Mutating a minibinder against cysteine dioxygenase

The target is cysteine dioxygenase from Rikenellaceae.

Target sequence: MERHTVADSFNEQSTSKQGYERFFEGMIDICSAREIDNSLGEELKEYVAEWLKDNSLEPFDNYSESAYSRTYLGRSAEGWEAIVMGWKQGNRTSVHSHPQFAAYNFADGEFEVEIFEPTGEGRARLVQRLHVVAPQSLYSVGRAGEFDNHIHRITCLSPTGHSLHIYSDDALQGLTYEVEE

Starting binder sequence: MEELLRESYKNPKAQELVREFVRSQDLGDREKALEALKEFLELVGGDFEEYKDDPEEVYDKAKMRII

Predicted complex (target, then binder):
Amino acid sequence: MERHTVADSFNEQSTSKQGYERFFEGMIDICSAREIDNSLGEELKEYVAEWLKDNSLEPFDNYSESAYSRTYLGRSAEGWEAIVMGWKQGNRTSVHSHPQFAAYNFADGEFEVEIFEPTGEGRARLVQRLHVVAPQSLYSVGRAGEFDNHIHRITCLSPTGHSLHIYSDDALQGLTYEVEE
Amino acid sequence: MEELLRESYKNPKAQELVREFVRSQDLGDREKALEALKEFLELVGGDFEEYKDDPEEVYDKAKMRII
Repeated sequence: MERHTVADSFNEQSTSKQGYERFFEGMIDICSAREIDNSLGEELKEYVAEWLKDNSLEPFDNYSESAYSRTYLGRSAEGWEAIVMGWKQGNRTSVHSHPQFAAYNFADGEFEVEIFEPTGEGRARLVQRLHVVAPQSLYSVGRAGEFDNHIHRITCLSPTGHSLHIYSDDALQGLTYEVEE
Repeated sequence: MEELLRESYKNPKAQELVREFVRSQDLGDREKALEALKEFLELVGGDFEEYKDDPEEVYDKAKMRII
């Protein structure tokens, strides 16, 4: 039973989704041995947009009633990861931050994206609210080696929705903030 | 459970265990997820027997708390 490592289980889960194992390999070819900057971000944005023209995320139907779903497409030895998230209306993230590179590629549905700035002591203040109608892609480039980059909260407004997320490191290492009014 | 997760912010080891639990659930590794959950609950004073048969509720609450 314990013949699989975490990486092996992750890869098996990723390969069960048609076409997305090849997506991750192509993504890594773009990212490998590259400086993380806006040029890389624009390349990844274009790569995902082209891929999604012919590859729907709707087969990722593992929705959660109370919180969005997460399905890894891959994780590299360098720390890059790609995750498909499935959403139902009202599913909402925490107010949280990210590693150096974070992208969220909304494939279908409608979303509210709230962007925050830190105010100290684990608190953050809302500075921008976006209404996102898919398809639309956003990314941020922040400081290397840090996990307190780009603070947001995402809420699904449509009955269902899907997004494809790319991170340069483990997104679970992000920080969570209390909202300051 | 929400109170136990809130206490995790006071203890870096507890935060690490919650992250490990979420990652293991994301990857479909039930054994590793339950090990992390058990260790977390022992650390923060919770009851593993209460949650061992339905870790998905804990998983959803943890996601809403940390991501």

All structures and binding effects described here are predicted by computation, and none is measured in a laboratory.

Problem 1. Is the L27M+F40M+I67S variant predicted to outperform the starting design, our first incumbent, at binding?

Solution. No, it is predicted to underperform by a wide margin. In the incumbent, binder Leu27 on helix 2 rests against target Tyr72, while Phe40 on helix 3 has no lasting contact with the target. The binder's last residue, Ile67, makes backbone hydrogen bonds to target Tyr68 and Ser94 and lies against Tyr68, Arg70 and Leu172. The variant cannot be placed reliably on the target, so its contacts are unknown and the blame cannot be divided among the mutations. The starting design stays.

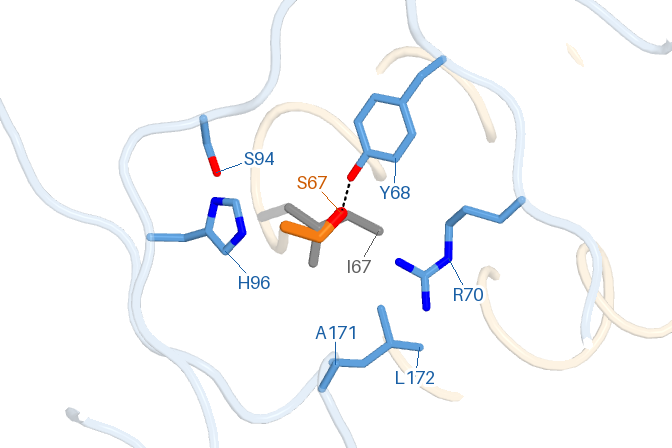
Binder mutation I67S near target Tyr68, Arg70, Ser94 and Leu172, with the old side chain in gray, the new one in orange and target residues in blue. Dashes in these pictures mark polar contacts in a single prediction; some don't hold up in repeat predictions, and the text doesn't count them.

Problem 2. Where does the D26S+I67S variant stand relative to the incumbent in predicted binding?

Solution. Far behind it. Binder Asp26, on helix 2, lies against target Arg70 and Tyr72 and forms a salt bridge with the arginine. Serine is shorter and uncharged, so it cannot supply that pairing, and at binder position 67 it also removes hydrophobic bulk. Either change could matter, and no dependable bound structure emerges to show which. The incumbent holds.

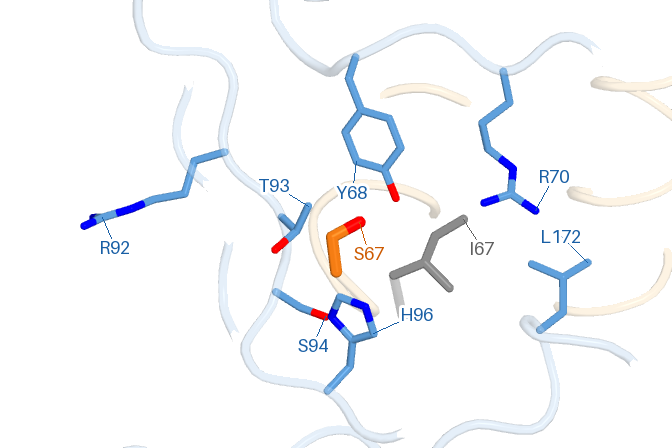
I67S among target Tyr68, Arg70, Ser94 and His96, with the variant overlaid on the earlier design's pose.

Problem 3. Does R23W+D60F give this binder better predicted affinity than the incumbent has?

Solution. No, much poorer predicted affinity. Binder Arg23 on helix 2 forms a salt bridge with target Asp170 and touches Leu172, though it also sits near the like charge of Arg75. Binder Asp60 on helix 4 hydrogen bonds to target Ser64 and Ser66 and touches Ala67. The variant finds no convincing way to dock. Plausibly, large aromatic rings are poor substitutes for these polar partners, although this step does not separate the two sites. Neither mutation is kept.

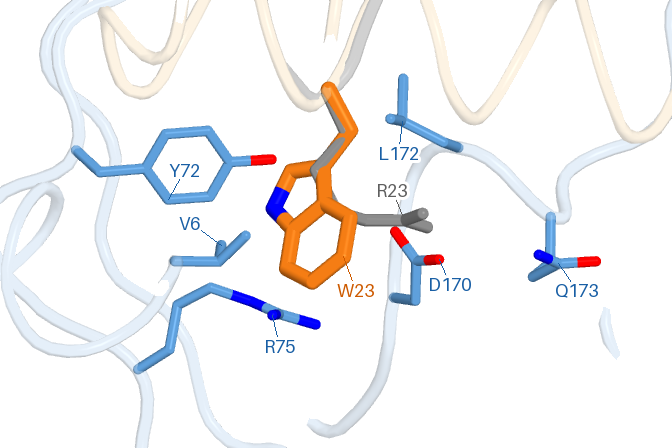
R23W beside target Arg75, Asp170 and Leu172, with the variant superimposed on the earlier design's pose.

Problem 4. A quick check on L27I+I67E: predicted gain, loss, or wash?

Solution. A large loss. L27I moves the branch point of the binder side chain that meets target Tyr72. I67E puts a negative charge where the binder's isoleucine touches target Tyr68, Arg70 and Leu172. The arginine might seem a good partner for glutamate, but the variant has no trustworthy placement in which to look for a salt bridge. Burying a charge beside the tyrosine and leucine may be costly, and L27I may contribute too. The starting design remains.

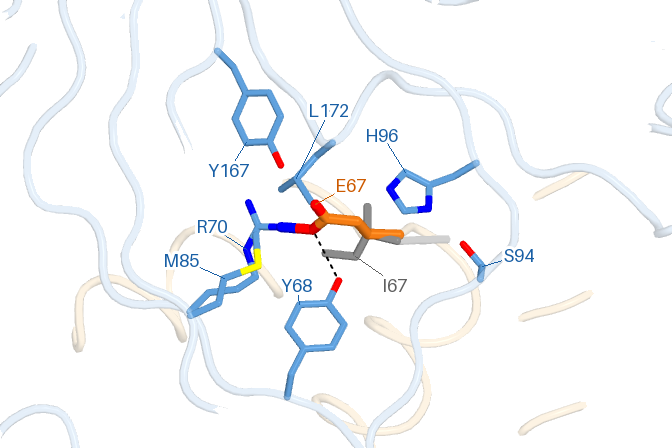
I67E with target Tyr68, Arg70, Ser94, His96 and Leu172.

Problem 5. Is the L27M+K63L+I67S variant expected to outperform the incumbent at binding?

Solution. Yes, it is predicted to outperform. Binder Met27 keeps the contact with target Tyr72 and also reaches Arg75. On helix 4, binder Lys63 touches target Ala67 and hydrogen bonds to the Tyr68 backbone, whereas Leu63 lays its nonpolar side chain against Tyr68 and Arg70. Binder Ser67 gives up the isoleucine's packing, keeps backbone hydrogen bonds to target Tyr68 and Ser94, and adds a hydrogen bond to Tyr68, as its hydroxyl allows.

The binder also shifts on the target. Its Met64 gains contact with target Arg92 and Thr93, its Arg19 loses a hydrogen bond to the target Gly174 backbone, and its Arg23 leaves target Leu172. Step 1 also contains L27M and I67S, so the difference suggests that K63L helps, that F40M harms, or both. All three mutations here pass into the new incumbent.

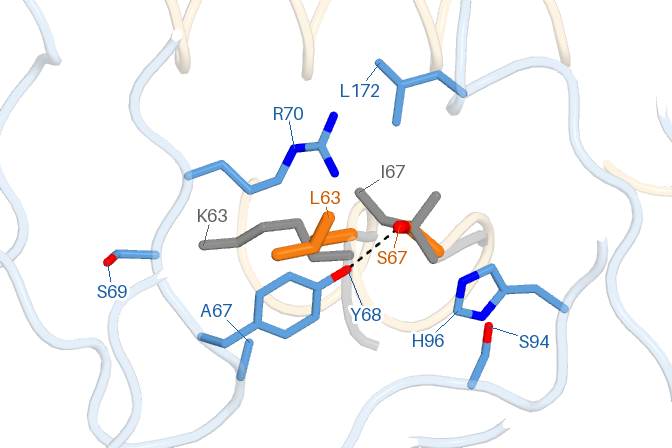
I67S and K63L alongside target Ala67, Tyr68, Arg70 and Ser94.

Problem 6. Where does Y9K+R65A place the binder relative to the incumbent in modelled binding?

Solution. Ahead of it. In the incumbent, binder Tyr9 on helix 1 and Arg65 on helix 4 only graze target Thr176. Lys9 and Ala65 do likewise, with Lys9 also brushing target Glu178. A lysine near a glutamate could offer some electrostatic attraction, but contacts this faint do not explain the improvement. Both mutations are carried forward.

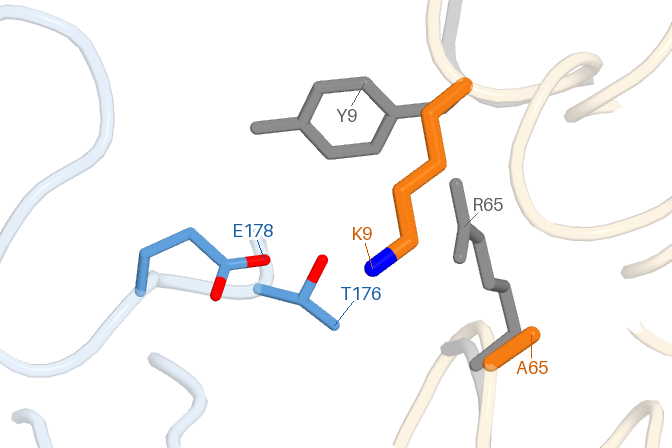
Y9K and R65A near target Thr176 and Glu178.

Problem 7. Does D26S give the binder better computed affinity than the incumbent has?

Solution. No, its computed affinity is far poorer. Binder Asp26 sits against target Arg70 and Tyr72 and pairs with the arginine's positive charge. With serine there, no reliable complex is predicted. Because the mutation comes alone, the loss belongs to this position, and the likeliest reason is that a short, neutral side chain cannot replace the salt bridge. Asp26 stays.

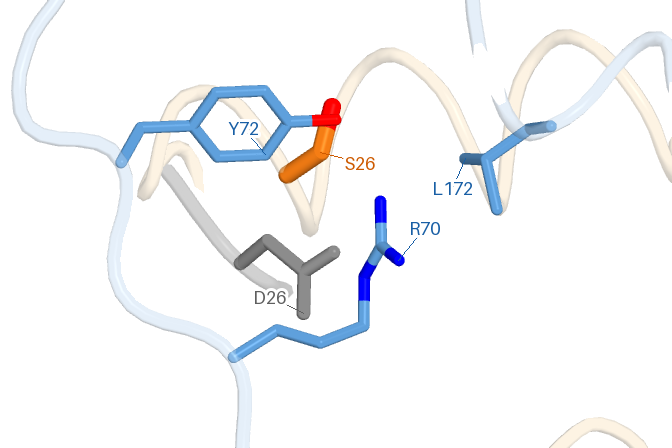
D26S facing target Arg70, Tyr72 and Leu172, with the variant laid over the earlier design's pose.

Problem 8. Is V22Q+S67N a predicted gain, a loss, or a wash?

Solution. A heavy loss. Binder Val22 on helix 2 makes a hydrophobic contact with target Leu172, and binder Ser67 hydrogen bonds to target Tyr68 and, through its backbone, Ser94. The variant's position on the target is too uncertain to read contacts from. Glutamine may be too long and polar for the leucine, or asparagine may fit poorly where serine sits. The incumbent is unchanged.

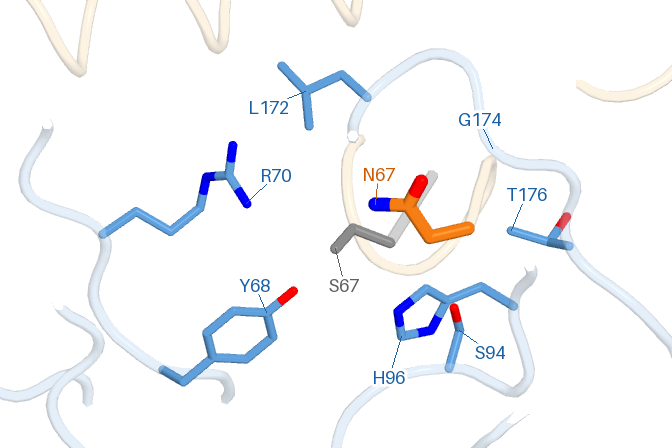
S67N near target Tyr68, Ser94 and His96, with the variant aligned to the earlier design's pose.

Problem 9. Does the M64N variant outperform the incumbent in predicted binding?

Solution. No, they perform about alike. Binder Met64 on helix 4 leans on target Ala67, Arg92 and Thr93. Asn64 keeps Ala67, lets go of the other two and hydrogen bonds to the backbone of target Ser66. The new polar contact appears roughly to pay for the lost packing. With no clear advantage, the mutation is not adopted.

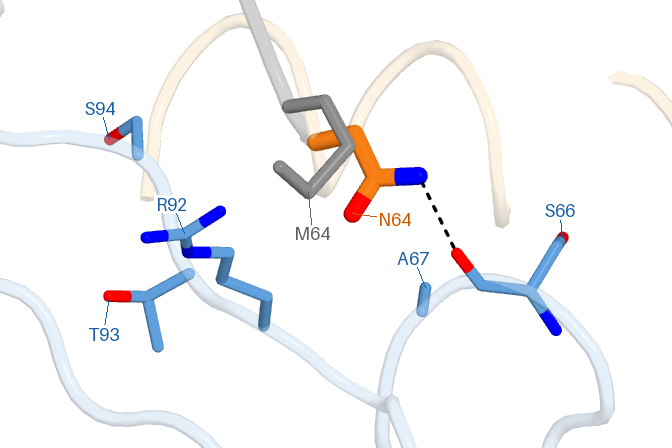
M64N with target Ser66, Ala67, Arg92 and Thr93.

Problem 10. Where does the R19L+R23G+M27L variant stand against the incumbent in expected binding?

Solution. A long way behind. All three positions lie on binder helix 2. Arg19 hydrogen bonds to the backbone of target Leu172 and rests on Leu172 and Gln173; Arg23 pairs with target Asp170 and touches Leu172; Met27 meets target Tyr72 and Arg75. The variant yields no credible docked structure. Losing the arginines' polar contacts is a reasonable explanation, and glycine may also loosen the helix, but no single cause is isolated. None of these mutations is kept.

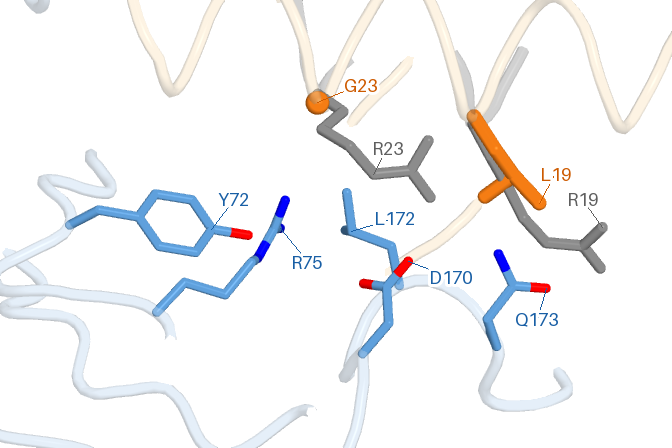
R19L and R23G opposite target Asp170, Leu172 and Gln173.

Problem 11. Does M64I give this binder better predicted affinity than the incumbent has?

Solution. Yes, better predicted affinity. Binder Ile64 retains the methionine's contact with target Ala67 and exchanges Arg92 and Thr93 for Tyr68. A compact, branched hydrophobic residue may fit the alanine and tyrosine more snugly than flexible methionine fits its neighbors. Together with step 9, this suggests that reaching target Arg92 and Thr93 from here is optional. M64I joins the incumbent.

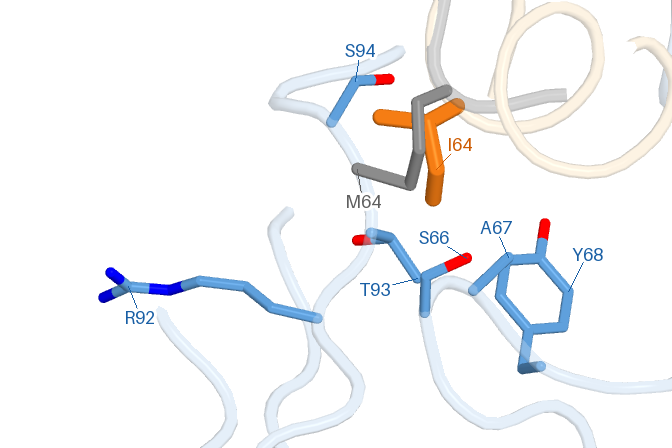
M64I beside target Ala67, Tyr68, Arg92 and Thr93.

Problem 12. A quick check on D26S, now with binder Ile64 in place: predicted gain, loss, or wash?

Solution. A large loss, as in step 7. Binder Asp26 still forms its salt bridge with target Arg70 and touches Tyr72, and the serine variant again lacks a well-defined binding position. The improvement on helix 4 apparently cannot make up for the missing carboxylate. The incumbent stands.

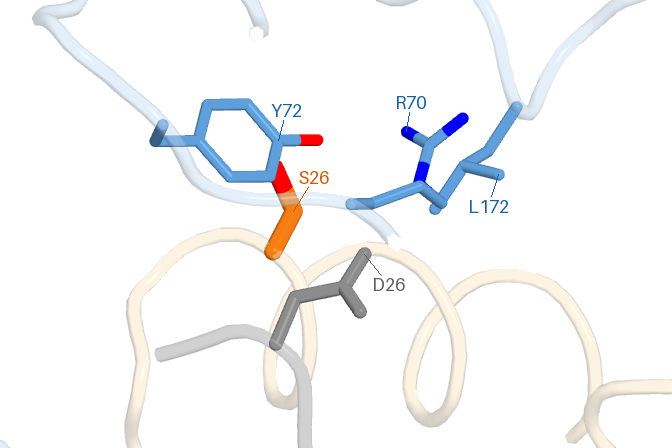
D26S with target Arg70, Tyr72 and Leu172, the variant again overlaid on the earlier design's pose.

Problem 13. Is the R23K+D26L+L63M variant predicted to bind better than the incumbent?

Solution. No, it is predicted to underperform badly. Binder Lys23 preserves the salt bridge to target Asp170 and adds contact with Leu172. Binder Leu26 still touches target Arg70, but loses the salt bridge and the Tyr72 contact. Binder Met63 keeps target Tyr68 and loses Arg70. The binder shifts as well, parting its Val22 from target Leu172 and its Met27 from target Tyr72. Given the D26S results, D26L is the leading suspect, though the other mutations are not cleared. All three are dropped.

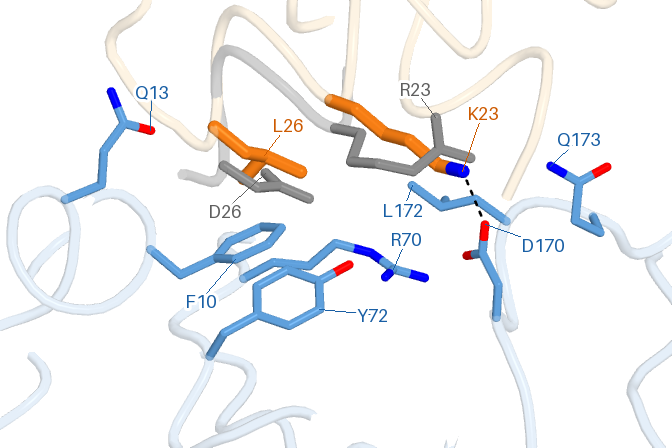
D26L and R23K near target Arg70, Tyr72, Asp170 and Leu172.

Problem 14. Where does Q25M+D26S+Y59L leave predicted binding relative to the incumbent?

Solution. Far behind. Binder Gln25 on helix 2 has no consistent target contact, and Tyr59 on helix 4 only skims target Arg70. The variant cannot be docked with any certainty. Removing the salt bridge between binder Asp26 and target Arg70 is probably enough to account for this, so we learn little about the other mutations except that they do not rescue it. The incumbent holds.

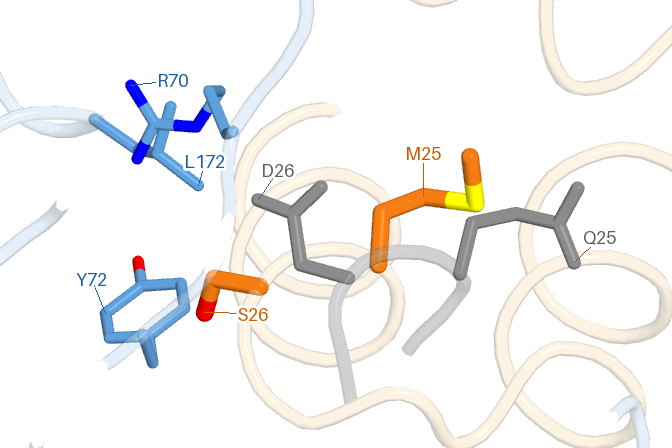
D26S and Q25M with target Arg70, Tyr72 and Leu172, the variant superimposed on the earlier design's pose.

Problem 15. Does M27L+Y59L+I66V give better modelled affinity than the incumbent has?

Solution. No, poorer modelled affinity. Binder Leu27 touches target Tyr72 just as Met27 does. Binder Leu59 loses the tyrosine's faint contact with target Arg70. On helix 4, binder Val66 still brushes target Leu172, Gly174 and Thr176, but no longer Ser94. Small losses of packing may add up, although the contacts give no clear explanation. These mutations are set aside.

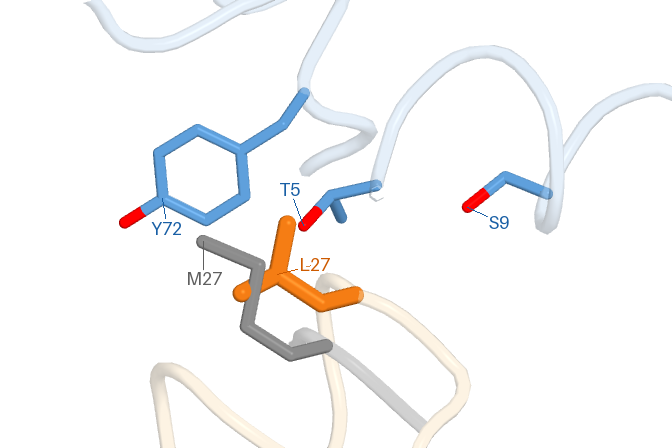
M27L near target Thr5, Ser9 and Tyr72.

The best design overall is the incumbent from step 11, which carries Y9K+L27M+K63L+M64I+R65A+I67S. It is predicted to bind far better than the starting design, and its interface is modelled with confidence.

Final binder sequence: MEELLRESKKNPKAQELVREFVRSQDMGDREKALEALKEFLELVGGDFEEYKDDPEEVYDKALIAIS

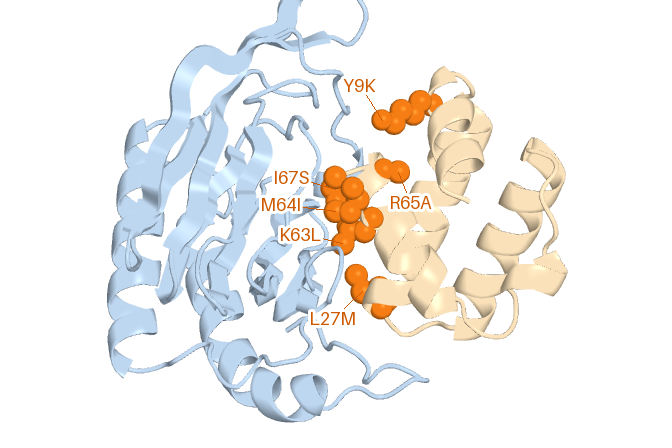
The whole final complex, with the target in pale blue, the binder in pale orange and the side chains that differ from the start as orange spheres.

The predictions favor a binder that engages this target through helix 2, helix 4 and its final residue. The best-supported need is binder Asp26, whose negative charge pairs with target Arg70. Around it, the favored helix 2 offers a positive residue at 23 for target Asp170, a small hydrophobic Val22 for target Leu172, a long Arg19 against target Leu172 and Gln173, and a hydrophobic Met27 for target Tyr72. Those four preferences rest on contacts and combined mutations, so they are less certain.

On helix 4, the favored design uses Asp60 to hydrogen bond with target Ser64 and Ser66, and nonpolar Leu63 and Ile64 to cover target Ala67, Tyr68 and Arg70. Of these, only Ile64 is shown to help on its own. A small, polar Ser67 finishes the binder with hydrogen bonds to target Tyr68, Ser94 and His96, though serine here succeeds only in designs that also carry Leu63.

Above all, the predictions advise against replacing binder Asp26. More tentatively, since these changes come only in combinations, they disfavor aromatic residues at binder positions 23 and 60, removing the arginines at 19 and 23 together, glutamine at 22, and glutamate or asparagine at 67.